A proline in a loop stands at one edge of the site on this target, a transcriptional regulator from Actinomycetes. Beside it lies a helical surface of aliphatic side chains, bordered by charged ones.

The target sequence is MSDYENVCLIRGDQGRAIRSLLDRIADKWTLLVIATLDDQRLRFTELQRRIPGVSQRMLSRTLMHLGRDGLVTRTAYAEVPPRVEYELTQTAKTLLPHAIALADWAVNNIVDEEPPASG

The starting minibinder, 94 residues long, is SAEARRRGRLRILFALLAFPEIRDSSDVEQWVALLAQAAGPEHEESFREALRRVAPEPSPRQIAEAMLRFIEALPEQDPGARALIRLLRRELAQ

Backbone model:
Amino acid sequence: MSDYENVCLIRGDQGRAIRSLLDRIADKWTLLVIATLDDQRLRFTELQRRIPGVSQRMLSRTLMHLGRDGLVTRTAYAEVPPRVEYELTQTAKTLLPHAIALADWAVNNIVDEEPPASG
Amino acid sequence: SAEARRRGRLRILFALLAFPEIRDSSDVEQWVALLAQAAGPEHEESFREALRRVAPEPSPRQIAEAMLRFIEALPEQDPGARALIRLLRRELAQ
């Protein structure tokens, strides 16, 4: 065994953390929620209405996971009826450009049958 | 602008991820939400109105056809709208 084994252990821990984050953000509901909350603060029902196909249970799970990951802030106001709103954290705002870059790459590859540009 | 380019890219992402979830739905409001998020919220009411003229209970294919016509008739089509056109054309070609 060599000195590289200690470095590999450190990289292994970082690799697992990175992989776990990528698995989370690759979930379509996660990305749709983040995209919908871009530059706005919304209630649960507003989010659900704007994300076609998402069930109440799936949206609730997605928001819970995002909260645990520090990507969404949930703010509850003591009103009648209670008002709860969600917004992106600063961390999520810094993540969003990377998710967009991934989408750009995917668009180019899912339409890889585009004829080569004549230019 | 940088903000417009960012918004267009977000709209493409939304179209790509959301369209497969609702392409078989006869729920008009899911399609309206897709259009609003992928092409702009200013189109909600106009599209809802256009759908009322199609059929009382339009099929998913009828809704898709109406959406394609609606987007193609827009004076400008941002990247999200163009992504929807491609998705809709592929769906309708089957």

Every structure and every effect on binding described here is computed by a predictive model, and none is measured.

The binder lays helix 1 across the target's Leu31, Leu32, Ala35, Ile100, Ala103 and Val107. Its Arg6, Arg9 and Glu21 pair with the target's Asp38, Asp104 and Lys28, respectively, while its helix 2 reaches the loop proline, Pro52. Each design is made from, and compared with, the best one so far, called the reference.

With E21D+I22M+Q37E, predicted affinity is much lower. The binder's shorter Asp21 keeps the salt bridge to target Lys28 but loses Trp29, while Met22 still meets target Pro52. Glu37 trades hydrogen bonds with the target's Thr36 and Arg50 backbone for a salt bridge to Arg50. A carboxylate cannot donate hydrogen bonds as an amide does, which may account for part of the loss.

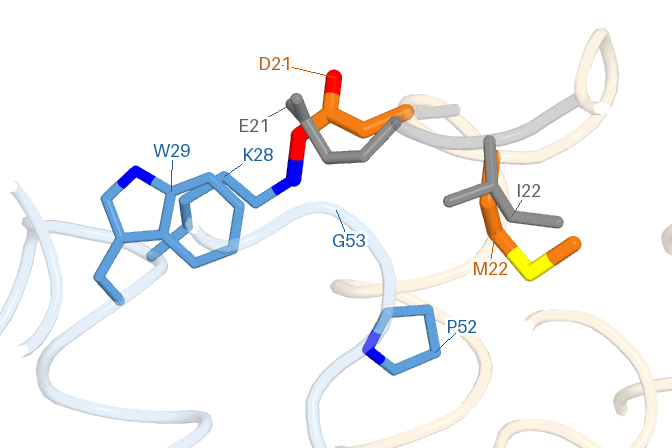
E21D+I22M beside target Lys28, Trp29 and Pro52, with old side chains gray, new ones orange and target residues blue. Here and below, any dashes link polar atoms that lie close in one sampled model; the text follows the consensus of the predictions, so the two can differ.

R9K+L10R+L17F is computed to be favorable. The binder's Arg10 keeps contact with target Ala35 and Ile100 and adds a salt bridge to Asp38, suiting a spot where nonpolar surface meets charge. Phe17 extends from the target's Leu31 and Leu32 to Lys28, and Lys9 preserves the pairing with target Asp104. The credit cannot be divided, and all three substitutions enter the new reference.

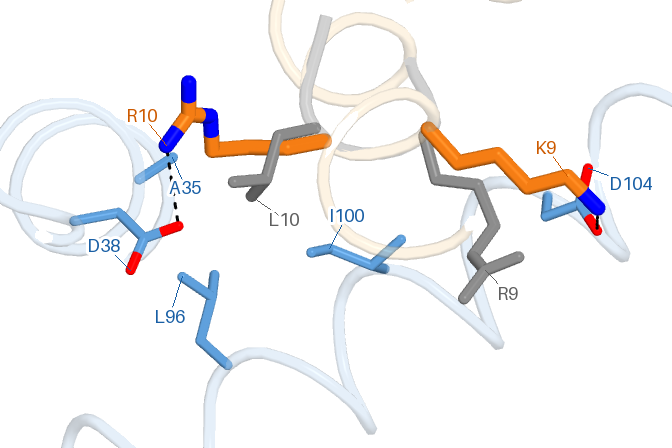
R9K+L10R with target Ala35, Asp38, Leu96, Ile100 and Asp104.

Computed binding goes down with S26G+A55S+A64I. These positions, in binder loops and helix 4, have no lasting contact with the target before or after. Elsewhere, the binder's Arg86 loses its salt bridge to target Asp112, and its Arg90 a hydrogen bond to the target's Val111 backbone. An indirect effect on the binder's shape is possible.

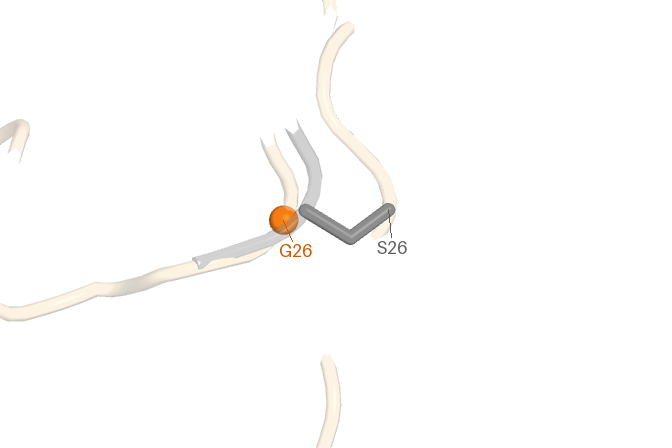
S26G, with no target residue near enough to draw.

L16K+E21Q is predicted to be deleterious. The binder's Gln21 still lies against target Lys28 and Trp29 but lacks the charge for a salt bridge. Lys16 gains one with target Asp112 while leaving Ala103, and the binder's nearby Ile12 loses contacts too. The new ion pair apparently does not repay these losses.

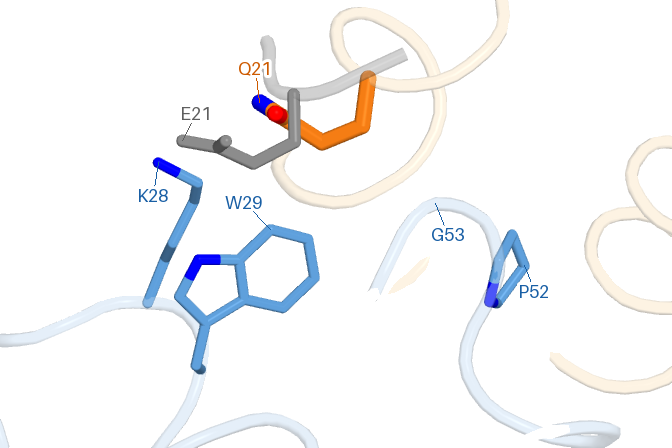
E21Q near target Lys28 and Trp29.

R11G+P20E+R52A leaves predicted affinity about the same. None of these residues, in binder helices 1 and 3, steadily engages the target. The interface shifts in both directions, with binder Phe14 gaining target Pro52 and binder Phe17 losing target Leu31. The reference is kept.

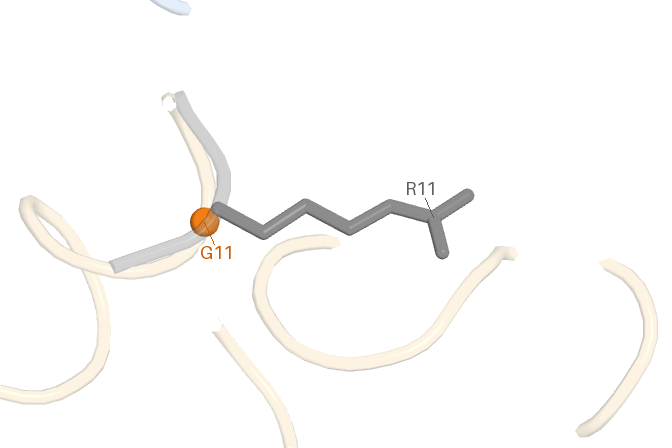
R11G, with no target residue within drawing distance.

For P20E+R52A, computed binding falls sharply. Neither position contacts the target, and scattered changes, such as binder Leu34 leaving target Pro52, do not readily explain so large a fall. This design differs from the preceding one only in retaining Arg11, so glycine there appears helpful, at least in this background.

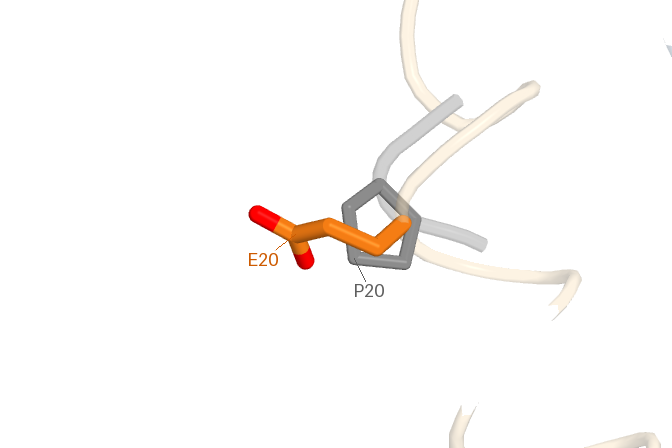
P20E, with no target residue close enough to show.

Predicted affinity is lower with P79E+L87F, both in binder helix 5. Glu79 brings a negative charge close to target Asp104, where repulsion is plausible, and the binder's Lys9 no longer nestles against that aspartate. Phe87 touches target Val111 as leucine did, so its share is unclear.

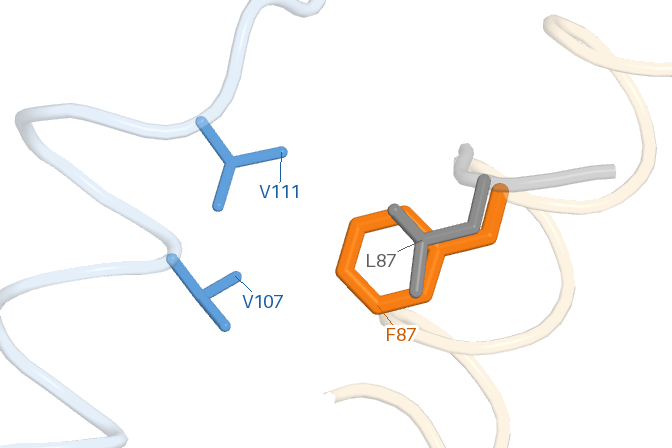
L87F beside target Val107 and Val111.

F14L+E21Y is computed to be strongly unfavorable. The binder can no longer be placed reliably, so only the old contacts offer guidance. In the reference, Phe14 covers the target's Leu32, Ala35 and Thr36, and Glu21 pairs with target Lys28. Shrinking the first and removing the charge of the second may loosen helix 1 at both places.

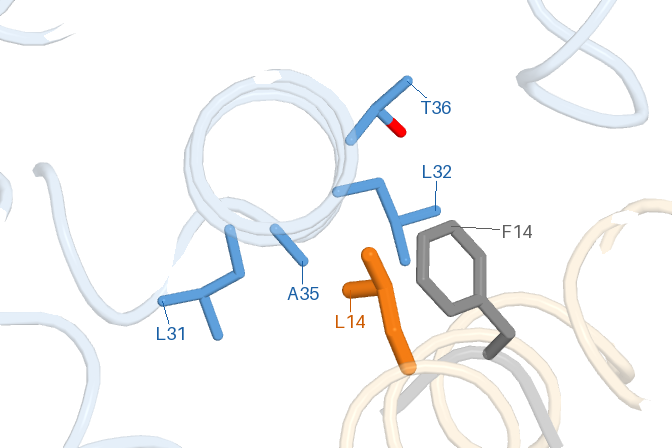
F14L laid onto the reference pose, with target Leu31, Leu32, Ala35 and Thr36.

R10L+L16M makes predicted affinity much lower. Leucine at binder position 10 regains target Leu96 but forfeits the salt bridge to Asp38, while Met16 shifts from the target's Ala103 toward Val111. The result fits a real contribution from the charge of Arg10, although the methionine may share the blame.

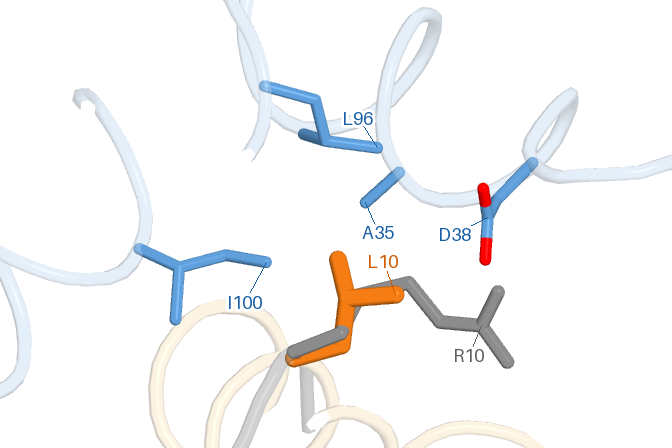
R10L among target Ala35, Asp38, Leu96 and Ile100.

Computed binding drops steeply with L13F+L34Y. The binder's Phe13 adds target Leu31, Ala35 and Ile100 to the existing contact with Ala103. However, its neighbor Ile12 withdraws from target Ala103 and Asp104, and Tyr34 in helix 2 only grazes target Pro52. The larger rings may disturb the seating of the residues around them.

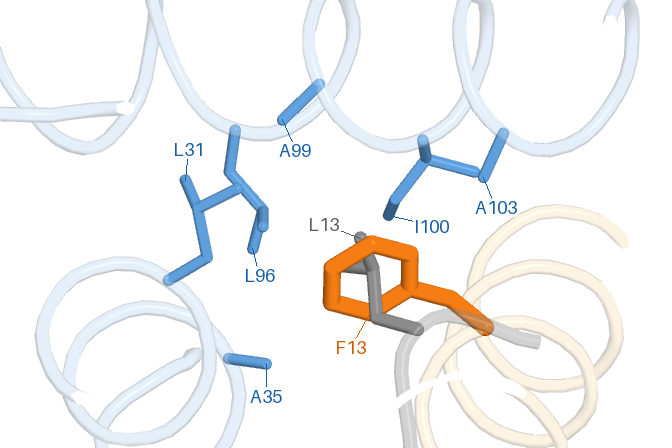
L13F facing target Leu31, Ala35, Ile100 and Ala103.

R10K+F14D is predicted to be severely deleterious, and no dependable arrangement of the complex emerges. Lysine conserves the charge at binder position 10, whereas aspartate replaces a ring that rested on target Leu32 and Ala35. The cost of burying a carboxylate there is the likelier cause, though it is not isolated.

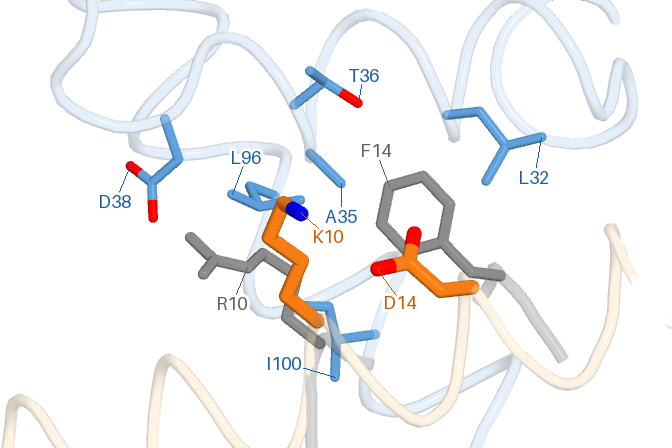
R10K+F14D with target Leu32, Ala35, Thr36 and Asp38.

R6K+L87F is computed to be unfavorable. Binder position 6 is marginal either way, brushing target Ile100 as arginine and Asp38 as lysine, and Phe87 remains on target Val111. The binder's Phe14 and Ala83 lose the target's Thr36 and Val107, respectively, but the contacts single out neither substitution.

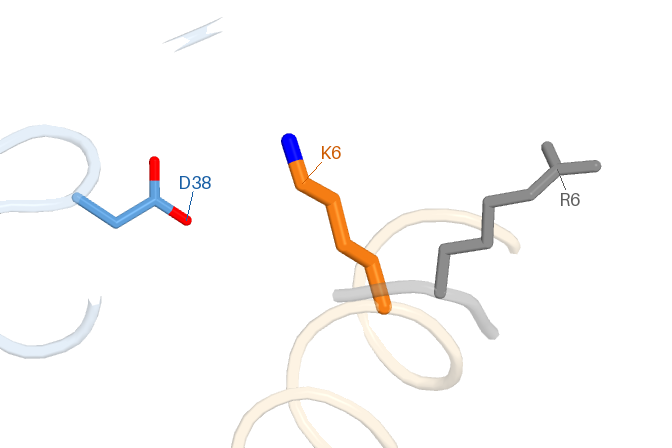
R6K near target Asp38.

With F17M+L34M+R86V, predicted affinity is far lower. The binder's Met17 reaches the same target residues as phenylalanine, though with a flexible chain in place of a flat ring. Met34 scarcely reaches target Pro52, and Val86 gives up the salt bridge to target Asp112. Any of these changes could contribute.

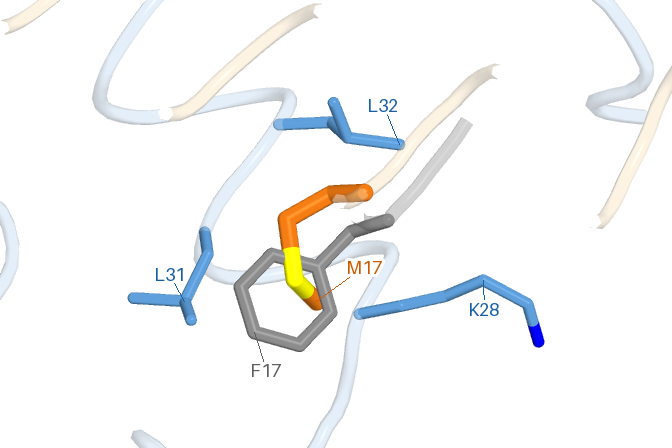
F17M against target Lys28, Leu31 and Leu32.

Computed binding goes up with R11G+L87F, which becomes the reference. Gly11 makes no lasting contact, and Phe87 only skims target Val107. The binder seems to resettle: its Phe14 gains target Pro52 and its Ala33 gains target Arg50, while its Lys9 releases target Asp104. Earlier designs point toward the glycine, which offset P20E+R52A, but direct contacts do not explain the gain.

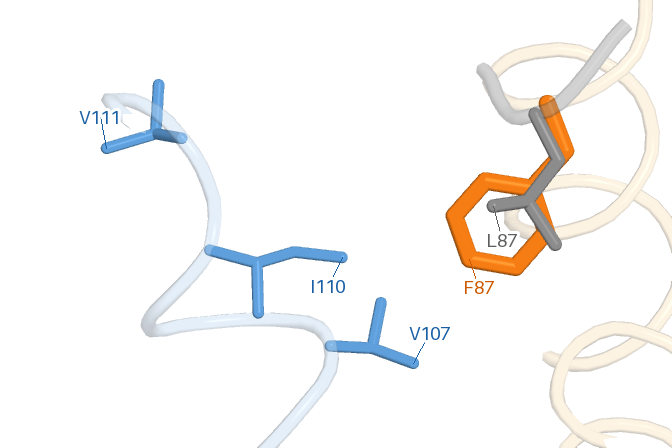
L87F with target Val107, Ile110 and Val111.

L13I+R86G is predicted to be neutral and is not carried forward. The binder's Ile13 keeps target Ile100 and exchanges Ala103 for Leu31, Ala35 and Ala99. Gly86 loses a hydrogen bond to the target's Val107 backbone, while binder Lys9 recovers its salt bridge. Gains and losses may cancel.

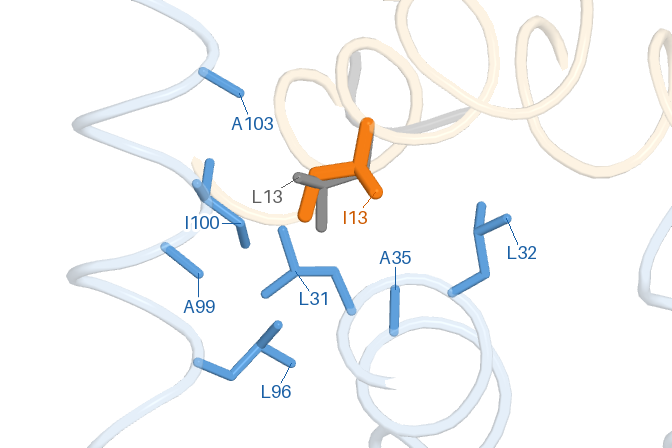
L13I among target Leu31, Ala35, Ala99, Ile100 and Ala103.

Computed binding hardly moves with L34M+R90Y, and the reference stands. The binder's Met34 holds target Pro52 as leucine did, suggesting that another nonpolar chain can serve here. Arg90 had only glancing contact with target Glu114 and Pro115, so little seems lost when tyrosine makes none.

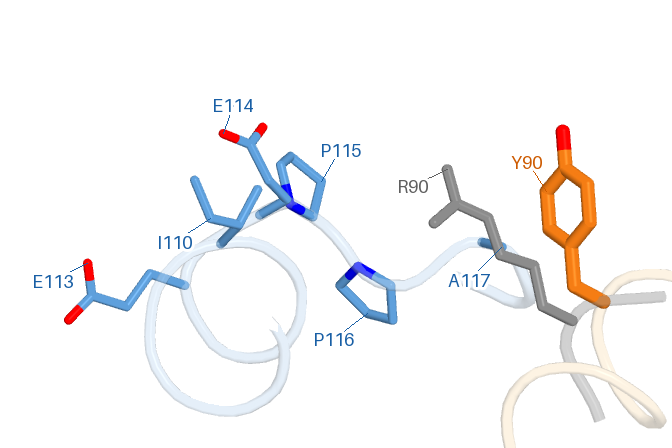
R90Y near target Glu113, Glu114 and Pro115.

L13E+F14H+F17W is computed to be highly unfavorable, leaving the binder without a trustworthy placement. The original side chains together cover the target's Leu32, Ala35, Pro52, Ile100 and Ala103. Introducing a charge, a polar ring and a bulkier ring at once probably spoils this hydrophobic match.

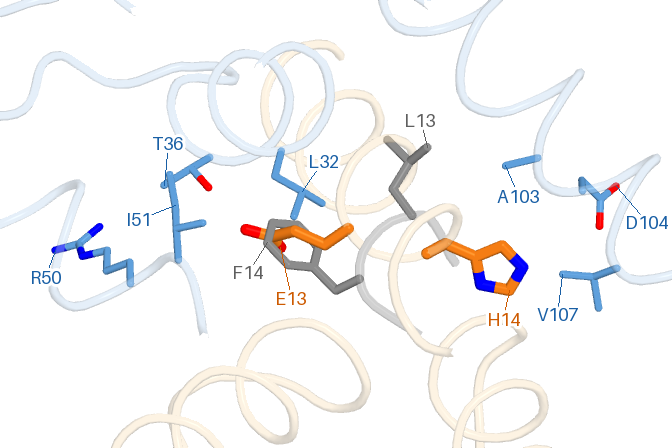
L13E+F14H laid onto the reference pose, with target Leu32, Thr36, Ala103 and Asp104.

Predicted affinity is essentially unchanged by I12V+A83S, which is not adopted. The binder's smaller Val12 retains target Ala103 but loses Asp104, and Ser83 stays at the fringe of target Val107. Binder Arg86 loses its hydrogen bond to the target backbone, again suggesting that this bond is dispensable.

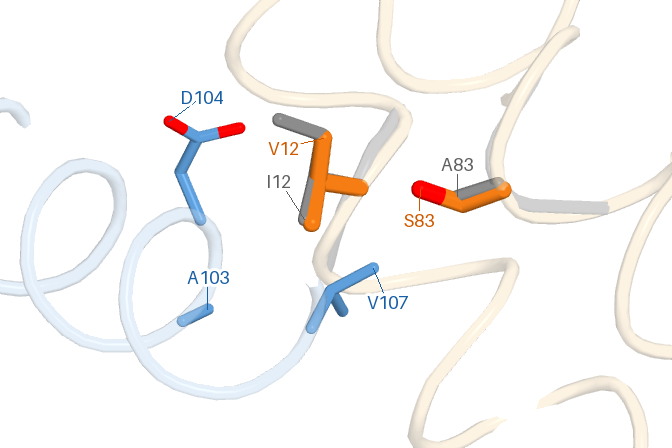
I12V+A83S beside target Ala103, Asp104 and Val107.

The best design overall carries R9K+L10R+R11G+L17F+L87F. Its predicted affinity is much higher than that of the starting binder, and its interface is modelled with confidence.

Its sequence is SAEARRRGKRGILFALFAFPEIRDSSDVEQWVALLAQAAGPEHEESFREALRRVAPEPSPRQIAEAMLRFIEALPEQDPGARALIRFLRRELAQ

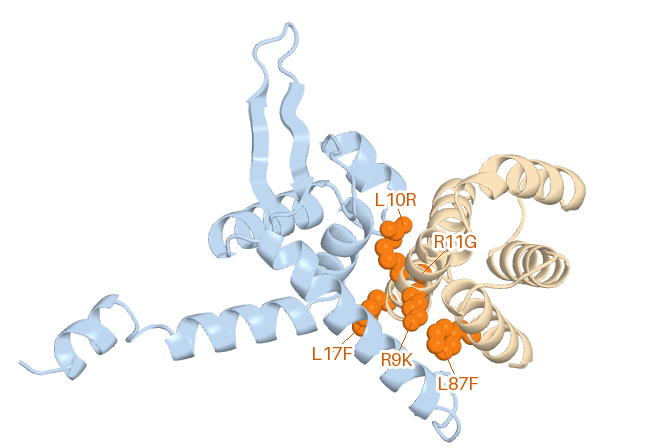
The whole final complex, with the target pale blue, the binder pale orange and side chains that differ from the start as orange spheres.

The predictions favor a binder whose helix 1 presents a closely fitted hydrophobic face. That means aliphatic side chains at positions 12, 13 and 16, around the target's Ile100 and Ala103, and phenylalanines at 14 and 17 over its Leu32. Complementary charges flank this face: arginine at binder position 10 for target Asp38, and glutamate at 21 for target Lys28 and Trp29. On helix 2, leucine or methionine at 34 suits target Pro52, and glutamine at 37 offers hydrogen bonds to the target's Thr36 and Arg50 backbone. Glycine at binder position 11 appears to help indirectly.

Because the substitutions come in groups, these preferences remain inferences. The predictions disfavor designs that put acids into the hydrophobic face, replace the binder's Phe14, shorten or neutralize its Glu21, crowd positions 13 and 34 with aromatic rings, or bring a negative charge near target Asp104. An added contact or salt bridge is no assurance of higher predicted affinity when established ones are lost along the way.